# Reading an antibody interface on TusD

A tryptophan on a strand near the C-terminus marks this site on the sulfurtransferase TusD. Beside it lie a largely nonpolar helix and a pair of aspartates. The binder is an antibody Fv, numbered sequentially along each chain. All structures and binding outcomes here come from computation, and none has been measured.

Target: MARFVLSLHTPPSDHDSTQRIIKFAHACLAQGHTIDALFLYQNGIYHASTHFELASDELQIPMHWQQLADKNINLMLCVTAAEKRGLSTSQTGVFTVAGLAEFAMLASDADKWIQFK

Starting design: VH: QVQLVQSGAEVKKPGSSVKVSCKASGDSISNFLISWVRQAPGQGLEWMGGILPMVDRTNYAPKFQDTVTITADKSTNTVYMEMRSLRSEDTAVYYCASRNVFIPIPELGGPWGQGTLVTVSS VL: QSALTQPASVSGSPGQSITISCTGTSSDPVNRDVISWYQQHPGKAPKLMIFDVSERPSGVSNRFSGSKSGNTASLTISGLQVEDEADYYCSSKDSKGRGYVFGGGTKLTVL

Modelled complex:
């Protein structure tokens, strides 16, 4: 049993990395591990945007984030990365806004940190 | 890249205290977990404690919790380890060691300081 | 309280493979998945060789490999070279998950 932190660095349009982190998160929990946080960083913050249009085959991505939130995974986004990219932090869906200090603490305490780029 | 340079060797009497410095250059100590590891002559490595300067959080091995204080000074980019009530068995080389908290290597992968010999003798 | 046990010494000849064991007694299952190995040459600071049981940092030779079976982690050095002569320490997180523990160390002699 291990404590995980996951980070996603790529936008929703990167289907490969998006599918990998979602599949990994579900498999991780199914194997009895914990995920202390899933952290959106760099271009990953666009997963929290409420202003992009999705093609019909992309409508599954927001549903997958909701499924992970329903499993009590702490879904977070980096406030600094959002500000640098001009993204509003007032409506971020299931993602909560966090600073680099909170991420550093979670990553320091975790057994494993897996980056999805 | 970050580099860690420690203060020079010290000779101390039993019952006194020592404060070893670990100065970083090339990067901010706020990006790192800084730990202190000691090694008595001819002996193995012993983790003493660490600090996460970004949030000023310390953690100590139970053996050292009452005699060691680790602090950080962000303005000088320096971490300090103070050990009180020194005894002869505290004679050791003291290392500061770092882990970049923004790189997913969860171990003390470096850099390490060069070590500071503290000799405690009457 | 967890302790990591290593043999005091091992030896091998150039070109051979050797294995250094690290046996944990940790009561916390987390410790078994976060085993690391450090190399220390005389008078120098330790260098991380393996983390997370089997992962190599950038710049570490693939002659160094790690594995785990049950409560015992192993560092294997293949194709031994004279410069591999050093002390080797295993390490894990402590039972609370925020500190570290080291094994007692193993002196590798290359004959």
């Amino acid at each position: 049993m291990a404590r995980f932190v996951l980070s996603l660095h790529t936008p929703p349009s990167d289907h490969d990395s998006t599918q990998r982190i979602i599949k990994f998160a579900h498999a991780c929990l199914a194997q009895g591990h914990t995920i202390d946080a899933l952290f959106l960083y760099q271009n990953g913050i666009y997963h929290a945007s409420t202003h992009f249009e999705l093609a019909s085959d992309e409508l599954q991505i927001p549903m997958h984030w909701q499924q992970l939130a329903d499993k009590n995974i702490n879904l977070m986004l980096c406030v600094t990365a959002a500000e640098k990219r001009g993204l509003s932090t007032s409506q971020t869906g299931v993602f909560t806004v966090a600073g680099l200090a909170e991420f550093a603490m979670l990553a320091s305490d975790a057994d494993k940190w897996i980056q999805f780029k | 890249q970050v580099q860690l340079v420690q203060s020079g060797a010290e000779v101390k009497k039993p019952g006194s205290s020592v404060k070893v410095s670990c100065k970083a250059s090339g990067d901010s100590i706020s990006n790192f977990l800084i730990s202190w590891v000691r090694q008595a002559p001819g002996q193995g490595l012993e983790w003493m404690g660490g600090i996460l300067p970004m949030v000023d959080r310390t953690n100590y091995a139970p053996k050292f919790q009452d005699t060691v204080t680790i602090t950080a000074d962000k303005s000088t980019n320096t971490v300090y380890m103070e050990m009180r009530s020194l005894r002869s068995e505290d004679t050791a080389v003291y290392y500061c060691a770092s882990r970049n908290v923004f790189i997913p290597i969860p171990e003390l992968g470096g850099p390490w300081g060069q070590g500071t010999l503290v000799t405690v003798s009457s | 309280q967890s302790a990591l046990t290593q043999p005091a010494s091992v030896s091998g000849s150039p070109g051979q493979s050797i294995t250094i064991s690290c046996t944990g007694t940790s009561s916390d299952p987390v410790n078994r998945d976060v085993i690391s190995w450090y190399q220390q040459h005389p008078g120098k600071a330790p260098k991380l060789m393996i983390f997370d049981v089997s992962e190599r940092p950038s710049g570490v030779s693939n002659r160094f490999s790690g594995s785990k079976s049950g409560n015992t982690a192993s560092l294997t050095i293949s194709g031994l070279q004279v410069e591999d002569e050093a002390d080797y320490y295993c390490s894990s997180k402590d039972s609370k998950g925020r500190g570290y523990v080291f094994g007692g160390g193993t002196k590798l002699t290359v004959l």

Each mutant is built on and compared with the reference, the best design so far.

## The helix and the strand

Q: Heavy-chain Met54 touches target Ala101, and heavy-chain Val55 touches Ala101 and Met105. Does changing methionine 54 to isoleucine and valine 55 to alanine improve affinity?

A: Yes, predicted affinity improves, and both mutations enter the reference. Ile54 reaches target Leu100 as well as Ala101, Ala55 keeps only Met105, and heavy-chain Leu52 gains Ala104. The pair may seat the loop more snugly on the helix.

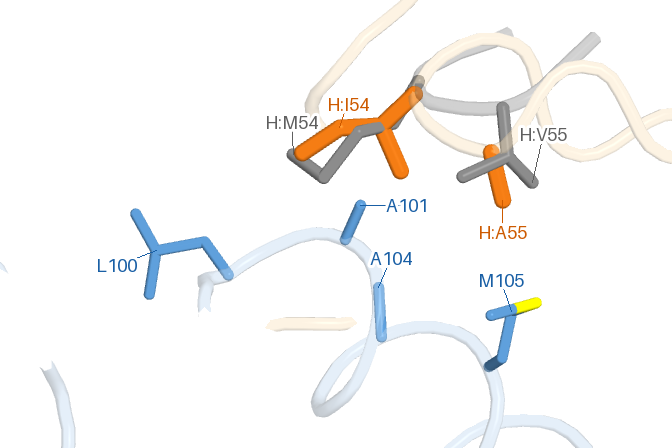
Heavy-chain methionine 54 to isoleucine and valine 55 to alanine near target Leu100, Ala101 and Met105, with old side chains gray, new ones orange and target residues blue. These views use one predicted model apiece and draw its polar contacts as dashes; only those that persist from model to model count as bonds in the text.

Q: Heavy-chain Val101 rests on target Ala104, and heavy-chain Pro104 on Trp113 and Gln115. How would you rate valine 101 to leucine with proline 104 to phenylalanine?

A: Harmful, the prediction says. Both larger side chains merely graze the target, and heavy-chain Arg57 and Arg99 lose hydrogen bonds to target Ser108. Added bulk may push the loop out of place.

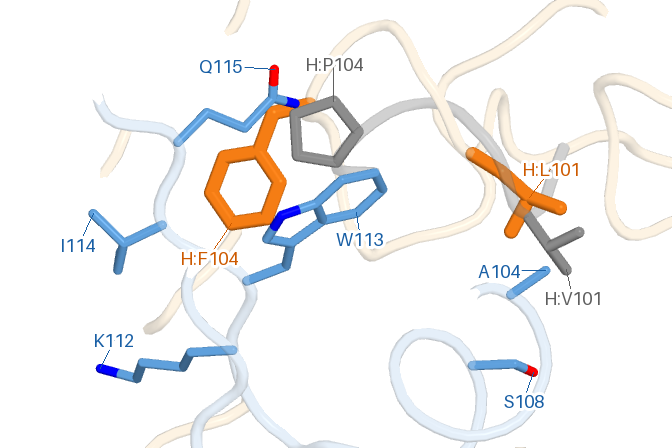
Heavy-chain valine 101 to leucine and proline 104 to phenylalanine near target Ala104, Trp113 and Gln115.

## Around the aspartates

Q: Heavy-chain Glu107 has no lasting target contact. What is glutamate 107 to threonine likely to do to binding?

A: It is predicted to enhance it, and the mutation is kept. Thr107 makes no steady contact either, but light-chain Lys93 gains a hydrogen bond to the backbone of target Asp109. Removing a negative charge may ease the approach to the aspartates.

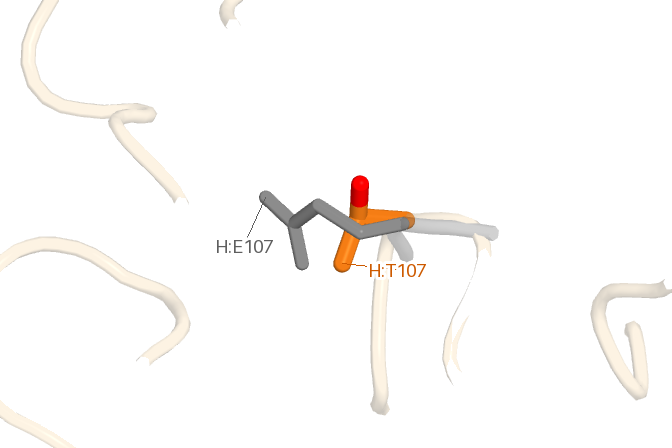
Heavy-chain glutamate 107 to threonine, with no target residue near enough to draw.

Q: Light-chain Lys96 makes no consistent contact with the target. Is binding stronger or weaker with lysine 96 to serine?

A: Neither; it is computed to be about equal, so the reference stands. Serine also stays clear of the target, and this charge seems dispensable.

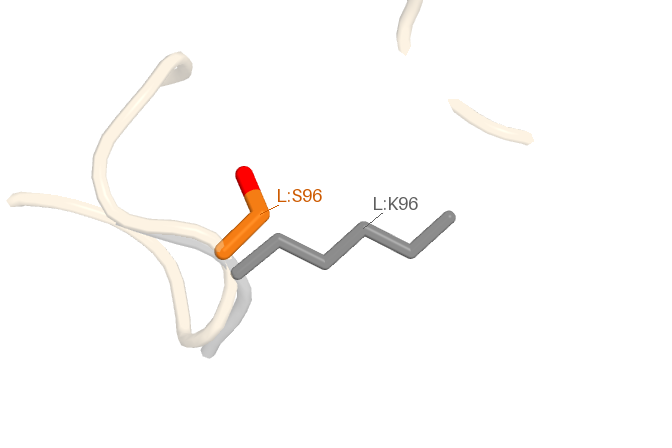
Light-chain lysine 96 to serine, with no target residue within drawing range.

Q: Heavy-chain Arg57 lies against target Met105, hydrogen-bonds to Ser108 and forms a salt bridge with Asp109. Light-chain Asp33 touches target Lys112. Does arginine 57 to valine with aspartate 33 to serine affect binding at all?

A: Yes, it greatly weakens predicted binding. Val57 keeps only Met105, and Ser33 hardly reaches Lys112. Light-chain Arg32 loses its salt bridge to target Asp111, and light-chain Lys93 its bond to the Ala110 backbone. The thinner polar network probably explains the drop.

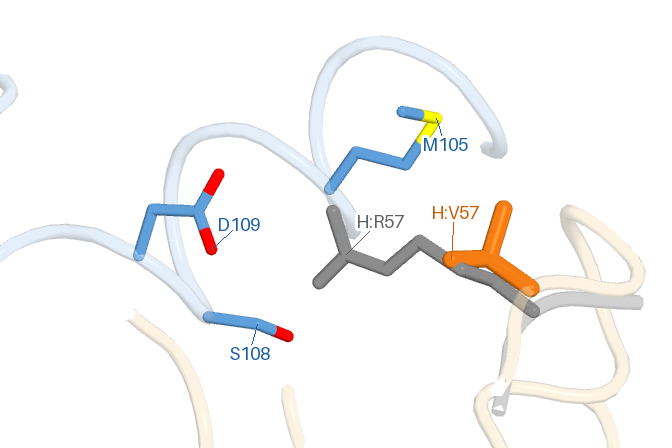
Heavy-chain arginine 57 to valine near target Met105, Ser108 and Asp109.

## The nonpolar patch and its charged rim

Q: Heavy-chain Phe102 nestles against target Leu100, Phe103 and Ala104, while light-chain Arg32 pairs with Asp111. Does phenylalanine 102 to tryptophan with arginine 32 to lysine improve affinity?

A: No, modelled affinity is steady, and neither is kept. Trp102 retains Leu100 and Ala104 but not Phe103. Lys32 preserves the salt bridge and touches target Ala2. Two hydrogen bonds elsewhere lapse, but keeping an aromatic ring and a positive charge appears sufficient.

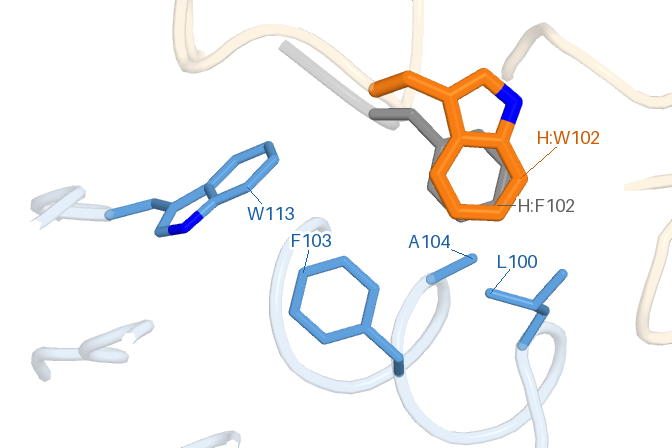
Heavy-chain phenylalanine 102 to tryptophan near target Leu100, Phe103 and Ala104.

Q: Heavy-chain Pro104 sits on target Trp113 and Gln115, and light-chain Arg98 forms a salt bridge with Asp109. How would you rate proline 104 to threonine with arginine 98 to threonine?

A: Harmful, by prediction. Thr104 keeps proline's partners, but Thr98 only brushes Asp109. Heavy-chain Phe102 also loses target Phe103, and light-chain Arg32 its bridge to Asp111. Lost charge pairing, a looser loop or both could be responsible.

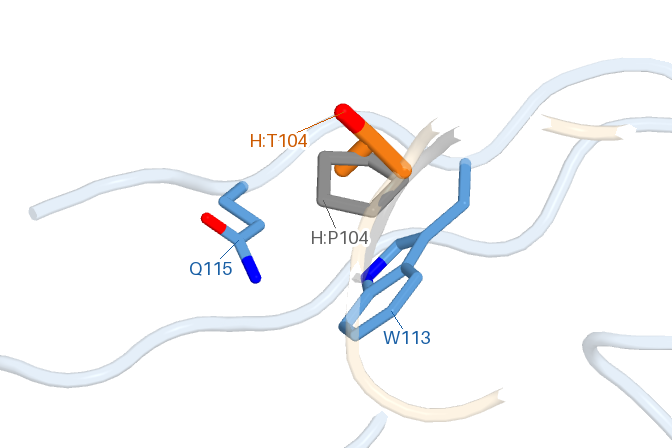
Heavy-chain proline 104 to threonine near target Trp113 and Gln115.

Q: Light-chain Asn31 has no steady target contact, and light-chain Asp52 skims target Asp111. What should asparagine 31 to lysine with aspartate 52 to serine do?

A: Enhance binding, according to the model, so both join the reference. Neither new residue holds a contact, but light-chain Arg32 now lies against Asp111, and light-chain Asp33 gains a salt bridge with target Lys112. Less repulsion near Asp111 plausibly lets these neighbors settle.

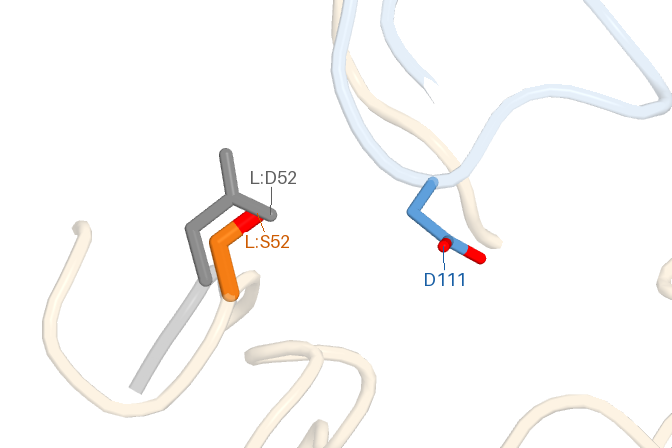
Light-chain aspartate 52 to serine near target Asp111.

Q: Heavy-chain Phe102 covers target Leu100, Phe103 and Ala104, and light-chain Asp33 pairs with Lys112. Is binding stronger or weaker with phenylalanine 102 to arginine and aspartate 33 to glutamine?

A: Far weaker, as computed. Arg102 only grazes target Leu100, Trp113 and Gln115, and Gln33 loses touch with the target. A charged group probably suits the greasy patch poorly, and neutral glutamine cannot form the salt bridge.

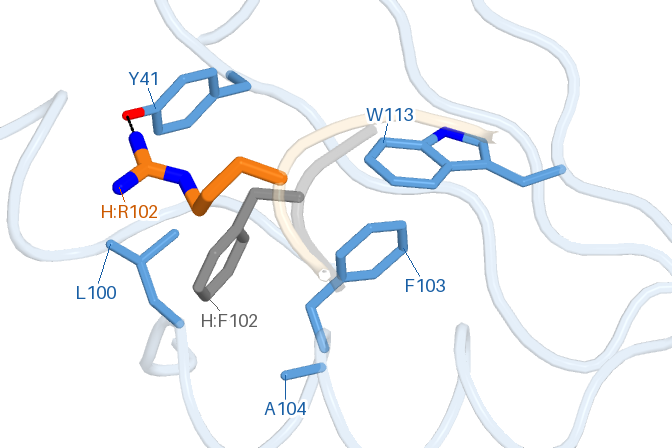
Heavy-chain phenylalanine 102 to arginine near target Leu100, Phe103, Ala104 and Trp113.

Q: Heavy-chain Ala55 touches target Met105, and heavy-chain Phe102 touches Leu100, Phe103 and Ala104. Does alanine 55 to histidine with phenylalanine 102 to methionine do anything to binding?

A: Yes, it weakens it in the model. His55 adds target Ala101, but Met102 makes only glancing contact with Ala104 and Trp113, and heavy-chain Leu52 loses Ala104. Flexible methionine may be a poor substitute for a flat ring, though histidine could share the blame.

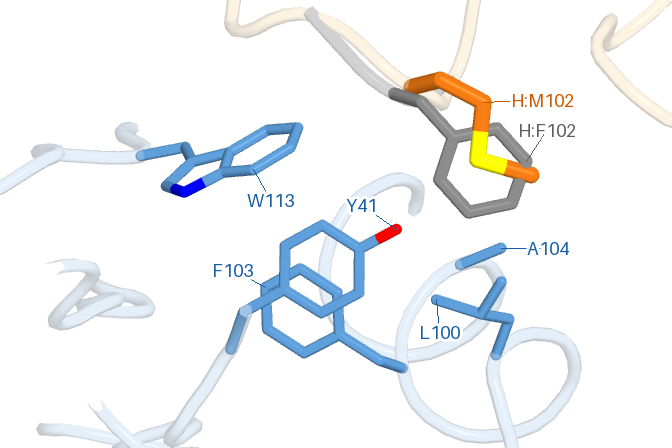
Heavy-chain phenylalanine 102 to methionine near target Leu100, Phe103, Ala104 and Trp113.

## The helix and the adjoining loop

Q: Heavy-chain Ser30 has no stable target contact, and heavy-chain Ala55 meets Met105. Does serine 30 to asparagine with alanine 55 to valine improve affinity?

A: No, predicted affinity holds level, and the reference stays. Asn30 remains out of contact, while Val55 regains target Ala101. Light-chain Lys93 trades its bond to the Ser108 backbone for a salt bridge with Asp111, and heavy-chain Leu52 and Arg57 lose some helix packing. Gains and losses seem to cancel.

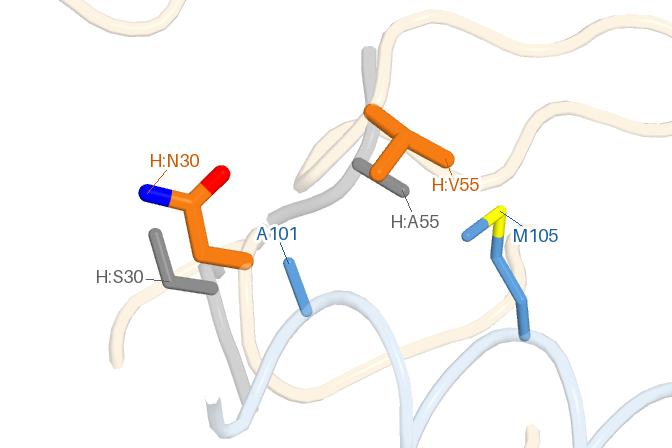
Heavy-chain serine 30 to asparagine and alanine 55 to valine, with target Ala101 and Met105.

Q: Heavy-chain Leu52 rests on target Ala104 and Met105, and light-chain Lys93 hydrogen-bonds to the Ser108 backbone. How would you rate leucine 52 to tryptophan with lysine 93 to glutamine?

A: Very harmful, by prediction. The model cannot place this mutant reliably, so contacts offer no explanation. Crowding by tryptophan and loss of lysine's charge are both possible causes.

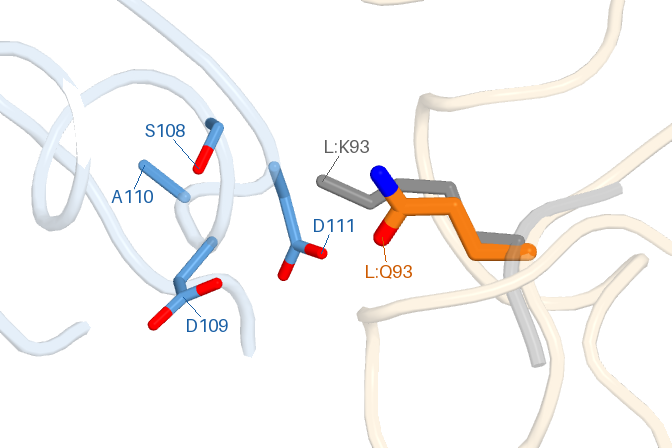
Light-chain lysine 93 to glutamine, overlaid on the reference pose near target Ser108, Asp109, Ala110 and Asp111.

Q: Light-chain Lys93 bonds to the backbone of target Ser108, and light-chain Gly97 lightly touches Ser108 and Asp109. What is lysine 93 to arginine with glycine 97 to aspartate likely to do?

A: Little or nothing to predicted binding, so neither is adopted. Arg93 bonds to the backbones of Ser108 and Ala110, while Asp97 makes no steady contact. Light-chain Arg98 shifts its salt bridge from Asp109 to Asp111 and nears the like-charged target Arg3. The network apparently rearranges without net gain.

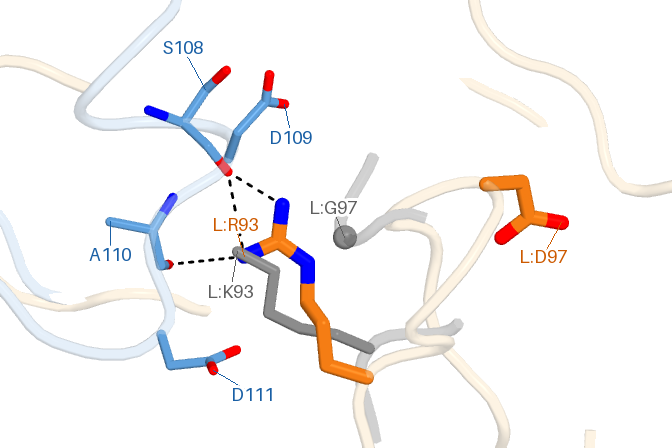
Light-chain lysine 93 to arginine and glycine 97 to aspartate near target Ser108, Asp109, Ala110 and Asp111.

Q: Heavy-chain Pro106 just brushes target Asp111. Is binding stronger or weaker with proline 106 to leucine?

A: Weaker, in the prediction, although Leu106 packs along target Ala110 through Trp113. Heavy-chain Arg99 loses its bonds to the Ala107 and Ser108 backbones while gaining another to Ser108, and heavy-chain Arg57 loses its own Ser108 bond. The new packing seems to cost the loop its geometry.

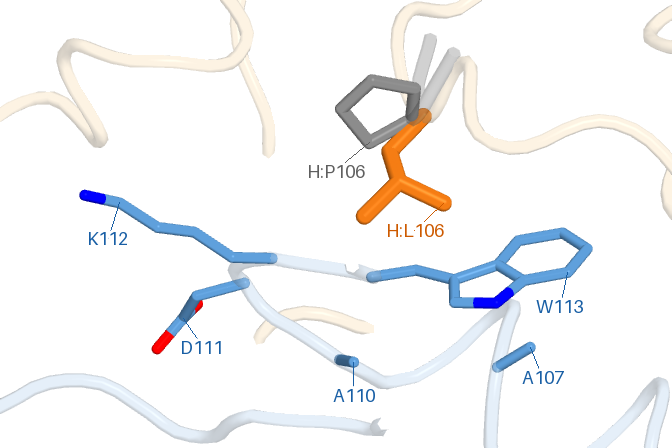
Heavy-chain proline 106 to leucine near target Ala110, Asp111, Lys112 and Trp113.

## What the target wants

The best design carries heavy-chain Ile54, Ala55 and Thr107 with light-chain Lys31 and Ser52. Its predicted binding is far better than the start's, and its pose is modelled with confidence.

Final design: VH: QVQLVQSGAEVKKPGSSVKVSCKASGDSISNFLISWVRQAPGQGLEWMGGILPIADRTNYAPKFQDTVTITADKSTNTVYMEMRSLRSEDTAVYYCASRNVFIPIPTLGGPWGQGTLVTVSS VL: QSALTQPASVSGSPGQSITISCTGTSSDPVKRDVISWYQQHPGKAPKLMIFSVSERPSGVSNRFSGSKSGNTASLTISGLQVEDEADYYCSSKDSKGRGYVFGGGTKLTVL

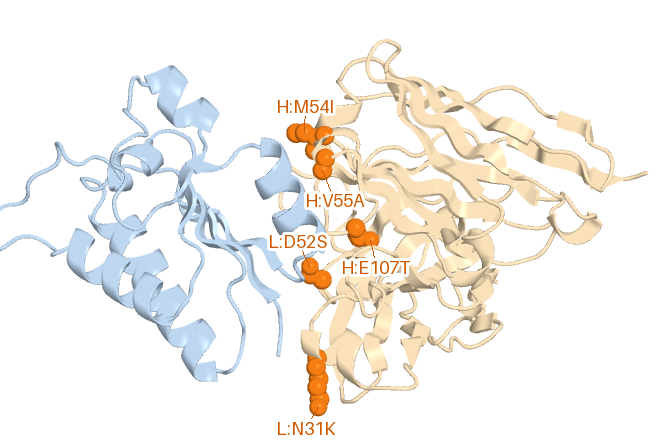
The final complex, with the target pale blue, the binder pale orange and side chains that differ from the start as orange spheres.

On the target helix, the predictions favor modest nonpolar side chains at heavy-chain 52, 54, 55 and 101. They favor an aromatic ring at heavy-chain 102, over target Leu100 and Ala104, and proline at heavy-chain 104, against Trp113.

From target Ala107 to Asp111, they favor positive hydrogen-bond donors at heavy-chain 57 and 99 and light-chain 32, 93 and 98. Light-chain Asp33 complements target Lys112.

They disfavor glutamate at heavy-chain 107 and possibly aspartate at light-chain 52. They also argue against breaking charge pairs, replacing the heavy-chain prolines at 104 and 106, or adding bulk at heavy-chain 52 and 101. Most of these preferences come from paired mutations, so each position's share remains uncertain.